Client: My target is bacterial phosphoribosylaminoimidazole carboxylase. The site mixes acidic side chains with exposed hydrophobic ones and a few basic residues, so a binder has to cover greasy patches without leaving buried charges unpaired.

The target sequence is: MSEPGNLFTDLPTSLPEELVDVLAETESIRIERIVSTGQSSPADFWYDQDEHEFVVVLKGEAKLLFDDCEKPIHMKPGDFVNIQAHRKHRVESTSPNEPTVWLAVFYRDS

The starting nanobody is: QVQLQESGGGLVQPGGSLRLSCAASGSDLSNSNVGWYRQVPGKERELVATIRGGSPKGFADSARGRFTISRGNAKNTVYLQMNNLKPEDTAVYYCWSFDKGLGLDPTWGQGTQVTVSS

Computed backbone of the complex, before any changes:
């Protein structure tokens, strides 16, 4: 019934901001493809979300910095983290040479 | 054609509060990334807060704990509630949006002045 999707279809090479596509959404879960084309978080800006976020890099690479860690985590294809709600984090860098494709699952506690 | 219009700026004493509004015309913002930026003359714009749909995403360190961002009942409106304002919050505040459905260029409002002084 449903046709399969592909997360690597129609990847942009240069955008002013990250591209976000909502792949599925219910009241408790949101699944997004996020495409970065070299973007990083602005100075002194931190994500601080009400939702938990499971995020995996599928293509490209990135460095993710948590407020409670001294060093960024280098994320390569296949690497994932499960970010608890309100754990502050920022994207330190994403690859300037190719698109970085993230799959993010946002979810809430019961 | 989408246009963004900010309102709610003004003069306020330190410790006071203001609520900024960002209203879209020509489209709603229900599935857009929306942000508030601010700019002090002679400096670059600083991202203050962002929201996607009804879910706040993040805040600048300088705004954390004092500002909240929310979507209004009308799908075309986003608010920035600013509490415990400080003189360093003085700036022109711009609404900004970006979404695949709105084209691949960001949309900016004209800005609204916020001035915090004793």

Consultant: All the structures and binding outcomes we discuss come from computation, and none from measurement. Numbering runs sequentially along each chain, without an antibody scheme. At the start, the binder's Lys57 and Phe59 in CDR2 and its framework Asp61 pair backbones with the target's Asp48, Trp46 and Asp44. CDR3 lies along the target from Pro16 to Asp21.

Client: What does leucine 104 to proline do in CDR3?

Consultant: It is predicted to bind worse. Leucine grazes the target's Leu15, Pro16 and Leu19, while proline reaches only Pro16. The binder's Lys100 also loses its salt bridge to target Asp21, suggesting that proline's constrained backbone disturbs the loop.

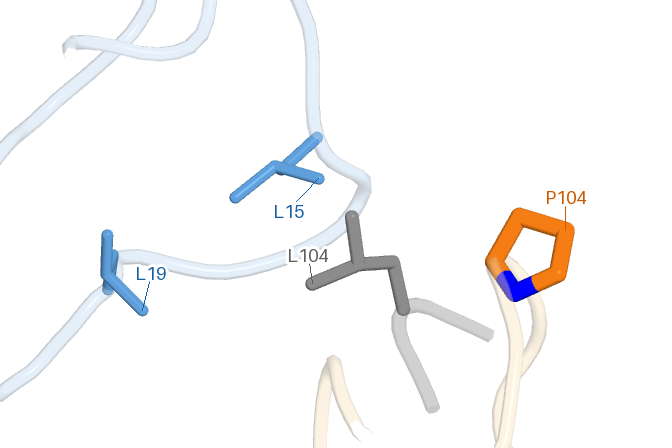
Leucine 104 to proline near target Leu15 and Leu19, with the old side chain gray, the new one orange and target residues blue. Dashes in these pictures mark polar contacts in a single prediction; the description keeps to bonds found in a majority of the models.

Client: And serine 55 to alanine, in CDR2?

Consultant: Predicted affinity is about the same, so the starting design remains the current lead. Serine brushes the target's Arg30, Glu51 and Arg108, and alanine still brushes the first two. The hydroxyl seems to contribute little.

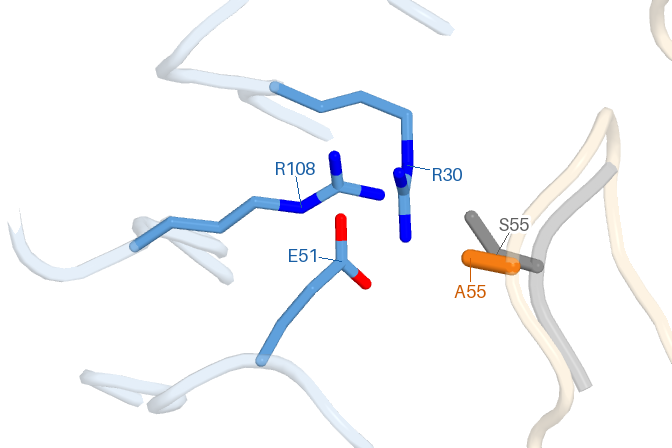
Serine 55 to alanine, with target Arg30, Glu51 and Arg108.

Client: What about asparagine 33 to tyrosine in CDR1, together with proline 106 to isoleucine in CDR3?

Consultant: The pair is inferior by the score. Asparagine only skims target Val20. Tyrosine hydrogen-bonds to target Glu32, but the binder's Arg52 loses both its salt bridge to that glutamate and its contact with Val20. Isoleucine also gives up proline's contact with target Pro16. Either substitution could be responsible.

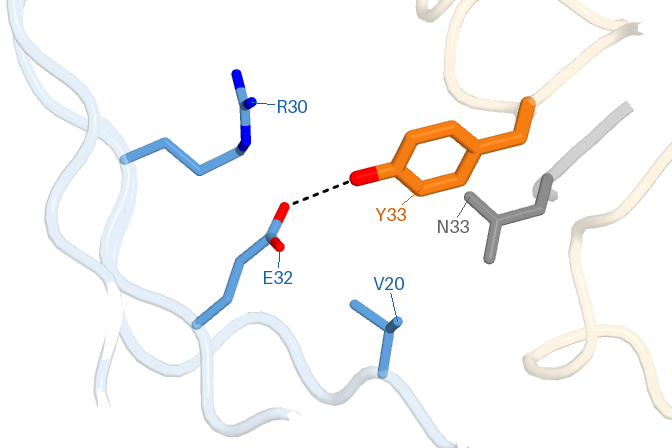
Asparagine 33 to tyrosine, with target Val20, Arg30 and Glu32.

Client: How does phenylalanine 59 to leucine fare?

Consultant: It is roughly level by the score and is not kept. Both residues hydrogen-bond to target Trp46 through the backbone, which probably explains why the aromatic ring is dispensable.

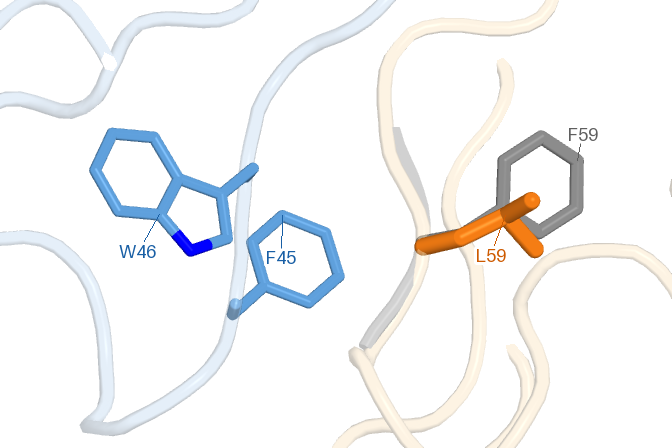
Phenylalanine 59 to leucine, beside target Phe45 and Trp46.

Client: What happens with leucine 104 to aspartate?

Consultant: Predicted affinity falls. Aspartate keeps faint contact with the target's Leu15 and Pro16 but leaves Leu19, and the bridge from binder Lys100 to target Asp21 disappears again. A carboxylate may be poorly suited to these nonpolar neighbors.

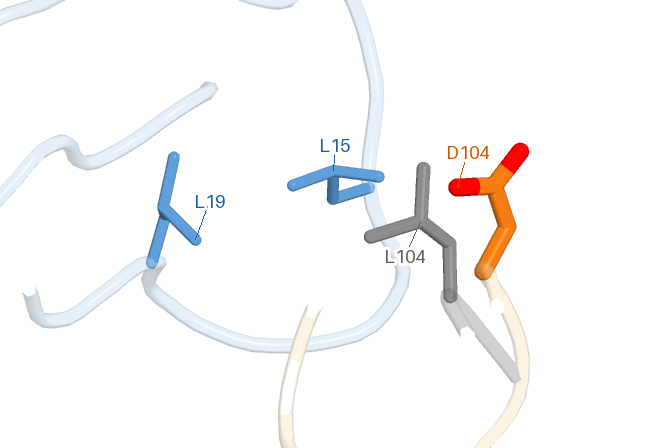
Leucine 104 to aspartate, with target Leu15 and Leu19.

Client: And tryptophan 96 to arginine, also in CDR3?

Consultant: That variant is predicted to bind worse. Tryptophan rests against target Glu17, whereas arginine finds no stable partner despite its complementary charge. The binder's Arg52 moves from target Val20 toward Glu25 and Arg30, and its Lys100 loses target Leu19 and Asp21. The broad ring may help hold the interface in place.

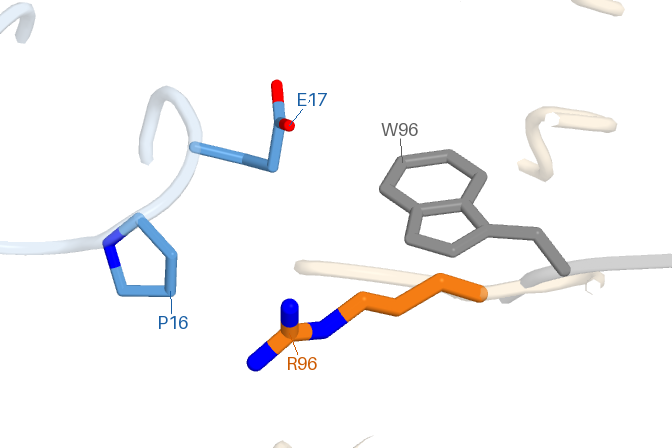
Tryptophan 96 to arginine, near target Pro16 and Glu17.

Client: What comes of serine 55 to tyrosine?

Consultant: Predicted affinity rises, and this becomes the current lead. Where serine makes only glancing contacts, tyrosine lies against the target's Arg30 and Glu51 and hydrogen-bonds to Glu25. The binder's Arg52 trades its salt bridge with target Glu32 for a hydrogen bond to the Val20 backbone. Since alanine changes little here, the gain plausibly comes from reach: a ring that covers long side chains and carries a hydroxyl farther out.

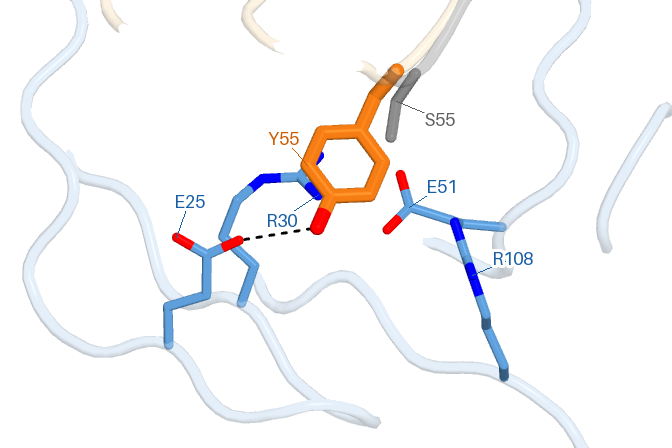
Serine 55 to tyrosine, among target Glu25, Arg30, Glu51 and Arg108.

Client: With Tyr55 in place, what does threonine 50 to valine do in CDR2?

Consultant: It is predicted to bind far worse. Both side chains sit against target Phe45, so the local contact does not explain the drop. Elsewhere, binder Arg52 loses its bond to the target's Val20 backbone, and binder Phe98 loses contact with target Pro16. Valine replaces a hydroxyl with a methyl, so that hydroxyl may support the binder's shape.

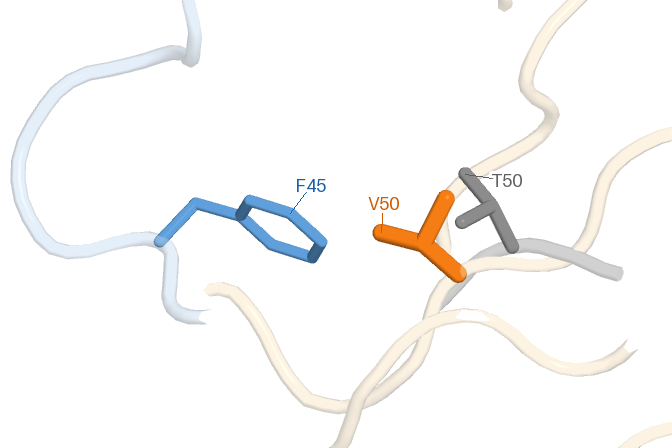
Threonine 50 to valine, beside target Phe45.

Client: Suppose a round combines arginine 52 to tyrosine and glycine 58 to arginine, both in CDR2.

Consultant: The result is far inferior by the score. In the current lead, Arg52 engages target Val20, and Gly58 lies lightly along the target from Phe45 to Asp48. The variant cannot be placed reliably, so there are no new contacts to interpret, and this round alone cannot separate the substitutions.

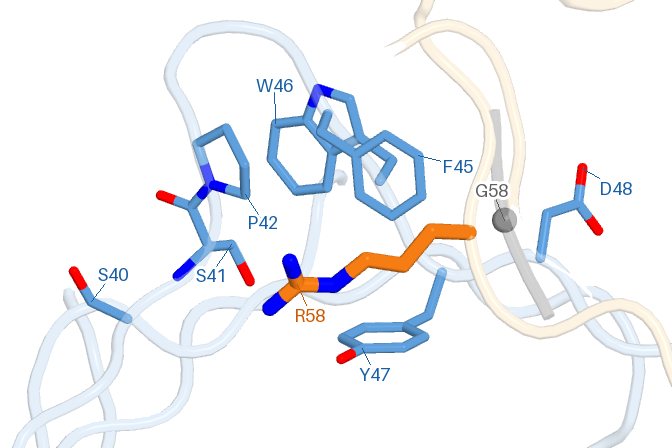
Glycine 58 to arginine, overlaid on the earlier pose near target Pro42, Phe45, Trp46, Tyr47 and Asp48.

Client: What about glycine 58 to alanine by itself?

Consultant: Predicted affinity falls sharply. Alanine grazes only the target's Trp46 and Asp48, and the binder shifts. Its Leu47 leaves target Pro42, its Tyr55 leaves target Glu51, and its Arg52 swaps the bond to target Val20 for a salt bridge with Glu18. Position 58 sits between two backbone-pairing residues, where even a methyl group may not fit.

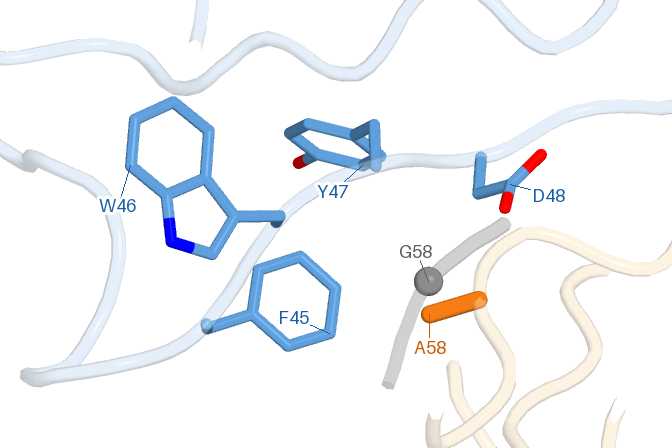
Glycine 58 to alanine, with target Phe45, Trp46, Tyr47 and Asp48.

Client: And lysine 57 to glutamine with leucine 104 to lysine?

Consultant: Together they are predicted to bind much worse. Glutamine preserves the contact with target Tyr47 and the backbone bond to Asp48, while removing a positive charge near target Arg30. Leucine, which in the current lead nestles against target Leu15, gives way to a lysine that just skims Pro16. Binder Arg52 also switches from the target's Val20 backbone to Glu32. Earlier rounds make the lost leucine a suspect, but its effect is not isolated here.

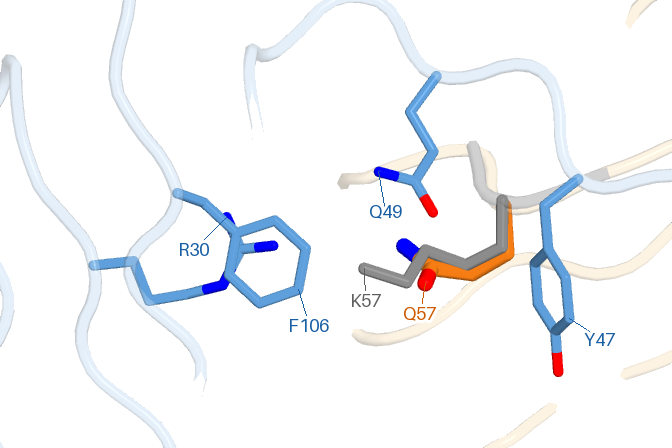
Lysine 57 to glutamine, with target Arg30, Tyr47, Gln49 and Phe106.

Client: How does proline 106 to tyrosine turn out?

Consultant: It is superior by the score and joins Tyr55 in the current lead. Proline rests against target Pro16. Tyrosine keeps that contact, extends over Glu17, and hydrogen-bonds to both Glu17 and the Pro16 backbone. A ring with a polar tip seems well matched to this partly nonpolar, partly acidic loop.

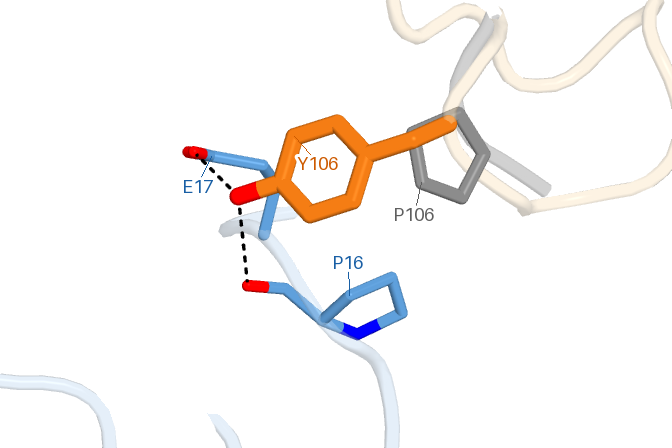
Proline 106 to tyrosine, with target Pro16 and Glu17.

Client: What does leucine 104 to proline do on this background?

Consultant: Predicted affinity falls steeply. Leucine's contact with target Leu15 goes, and proline makes no lasting replacement. The binder's Thr50, Arg52 and Tyr55 lose their respective interactions with target Phe45, Val20 and Glu25, and Arg52 ends up beside the like-charged target Arg30. A change in CDR3 appears able to unsettle CDR2.

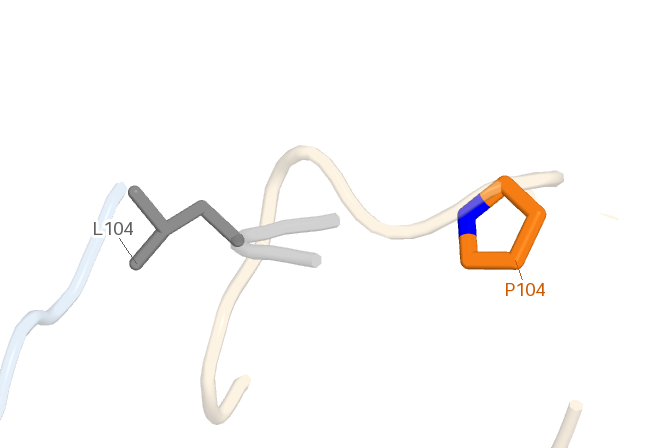
Leucine 104 to proline, with the old binder overlaid on the new pose and no target residue close enough to draw.

Client: What if arginine 52 to histidine accompanies leucine 104 to proline?

Consultant: That design is also far inferior by the score. In the current lead, Arg52 touches target Val20 and again forms a salt bridge with Glu32; histidine keeps only Val20. Proline loses target Leu15, and the binder's Tyr106 loses its hydrogen bonds to the target. Proline alone gives a large drop, so we learn little about histidine.

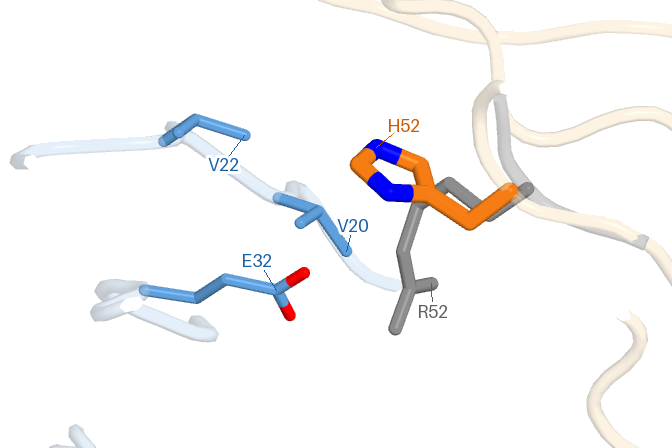
Arginine 52 to histidine, with target Val20, Val22 and Glu32.

Client: And arginine 52 to tyrosine alone?

Consultant: Predicted affinity hardly moves, so arginine stays. Tyrosine gives up the salt bridge to target Glu32 but covers Val22 as well as Val20, and binder Asn33 gains contact with target Glu17. Added packing may offset the lost charge pairing. This points to arginine at position 58 as the likelier problem in the earlier pair, although the background differs.

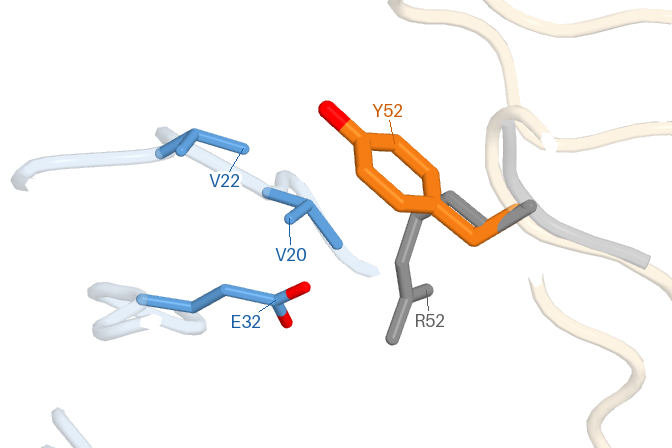
Arginine 52 to tyrosine, with target Val20, Val22 and Glu32.

Client: What about lysine 100 to tyrosine plus leucine 102 to tryptophan, in CDR3?

Consultant: The pair is predicted to bind better, and both enter the current lead. Lysine touches target Leu19 and pairs with Asp21, but sits near the positive Arg33. Tyrosine gives up both the attraction and the repulsion, and covers target Leu19 and Val20. Neither residue at 102 makes a stable target contact, and binder Tyr106 loses its bond to the target's Pro16 backbone. The added hydrophobic contact may help, but neither substitution can be credited alone.

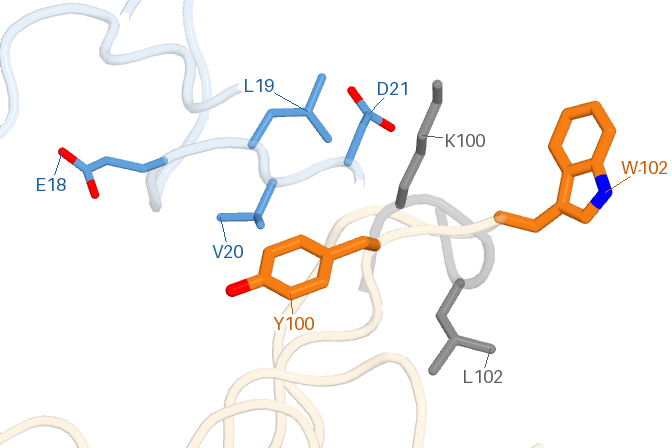
Lysine 100 to tyrosine and leucine 102 to tryptophan, with target Glu18, Leu19, Val20 and Asp21.

Client: How do arginine 52 to glutamate and glycine 58 to glutamate fare together?

Consultant: Predicted affinity falls a long way. No dependable binding arrangement emerges, so any explanation is tentative. Glutamate at 52 could repel target Glu32, arginine's former partner, while a side chain at 58 could obstruct the backbone pairing.

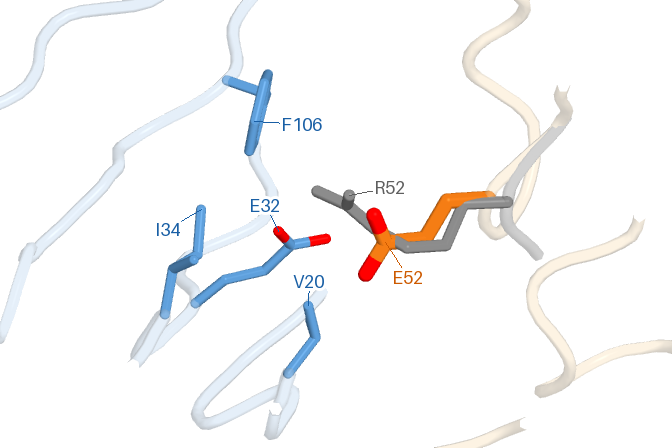
Arginine 52 to glutamate, overlaid on the earlier pose near target Val20, Glu32, Ile34 and Phe106.

Client: And glycine 58 to alanine in the current lead?

Consultant: It is predicted to bind far worse. Glycine lies close along the target from Phase45 to Asp48, and with alanine the binder's placement becomes uncertain. The gains in CDR3 apparently cannot compensate for disturbing this segment.

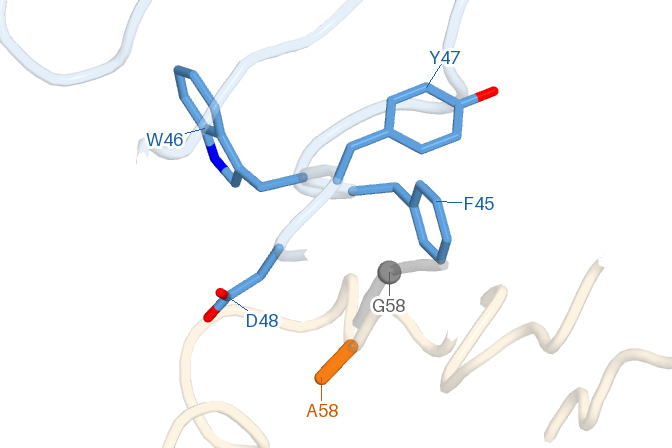
Glycine 58 to alanine, overlaid on the earlier pose beside target Phe45, Trp46, Tyr47 and Asp48.

Client: Which design comes out best overall?

Consultant: The one carrying serine 55 to tyrosine, lysine 100 to tyrosine, leucine 102 to tryptophan and proline 106 to tyrosine. It is predicted to bind far better than the start, and its interface is modelled with confidence.

Its sequence is: QVQLQESGGGLVQPGGSLRLSCAASGSDLSNSNVGWYRQVPGKERELVATIRGGYPKGFADSARGRFTISRGNAKNTVYLQMNNLKPEDTAVYYCWSFDYGWGLDYTWGQGTQVTVSS

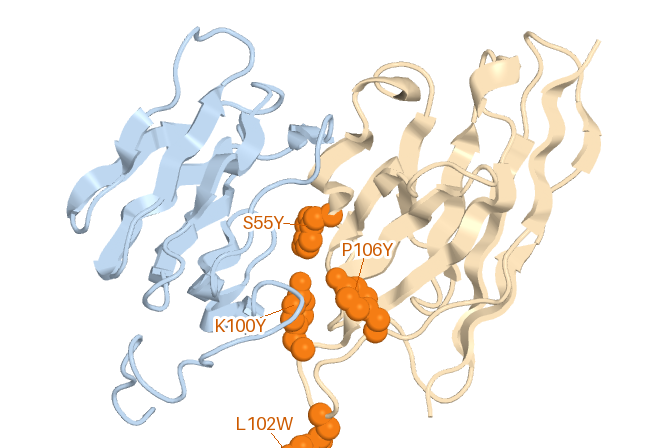
The final complex, with the target pale blue, the binder pale orange and the side chains that differ from the start as orange spheres.

Client: So what does this target want from a binder?

Consultant: The predictions favor backbone pairing from binder positions 57, 59 and 61 to the target's Asp48, Trp46 and Asp44, with glycine at 58 and threonine at 50. Around that core they favor tyrosines, whose rings cover surface while their hydroxyls can meet acidic groups: position 55 beside target Glu25, Arg30 and Glu51, and position 106 beside target Pro16 and Glu17. Tyrosine at 100, over target Leu19 and Val20, is supported only together with tryptophan at 102.

They also favor keeping the binder's Trp96 against target Glu17 and its Leu104 against target Leu15. Position 52 accepts arginine or tyrosine, and position 59 phenylalanine or leucine. They argue against a side chain at 58, valine at 50, arginine at 96, and proline or a charge at 104. Although the site is acidic, the modelled gains come with aromatic side chains, and none comes with added positive charge.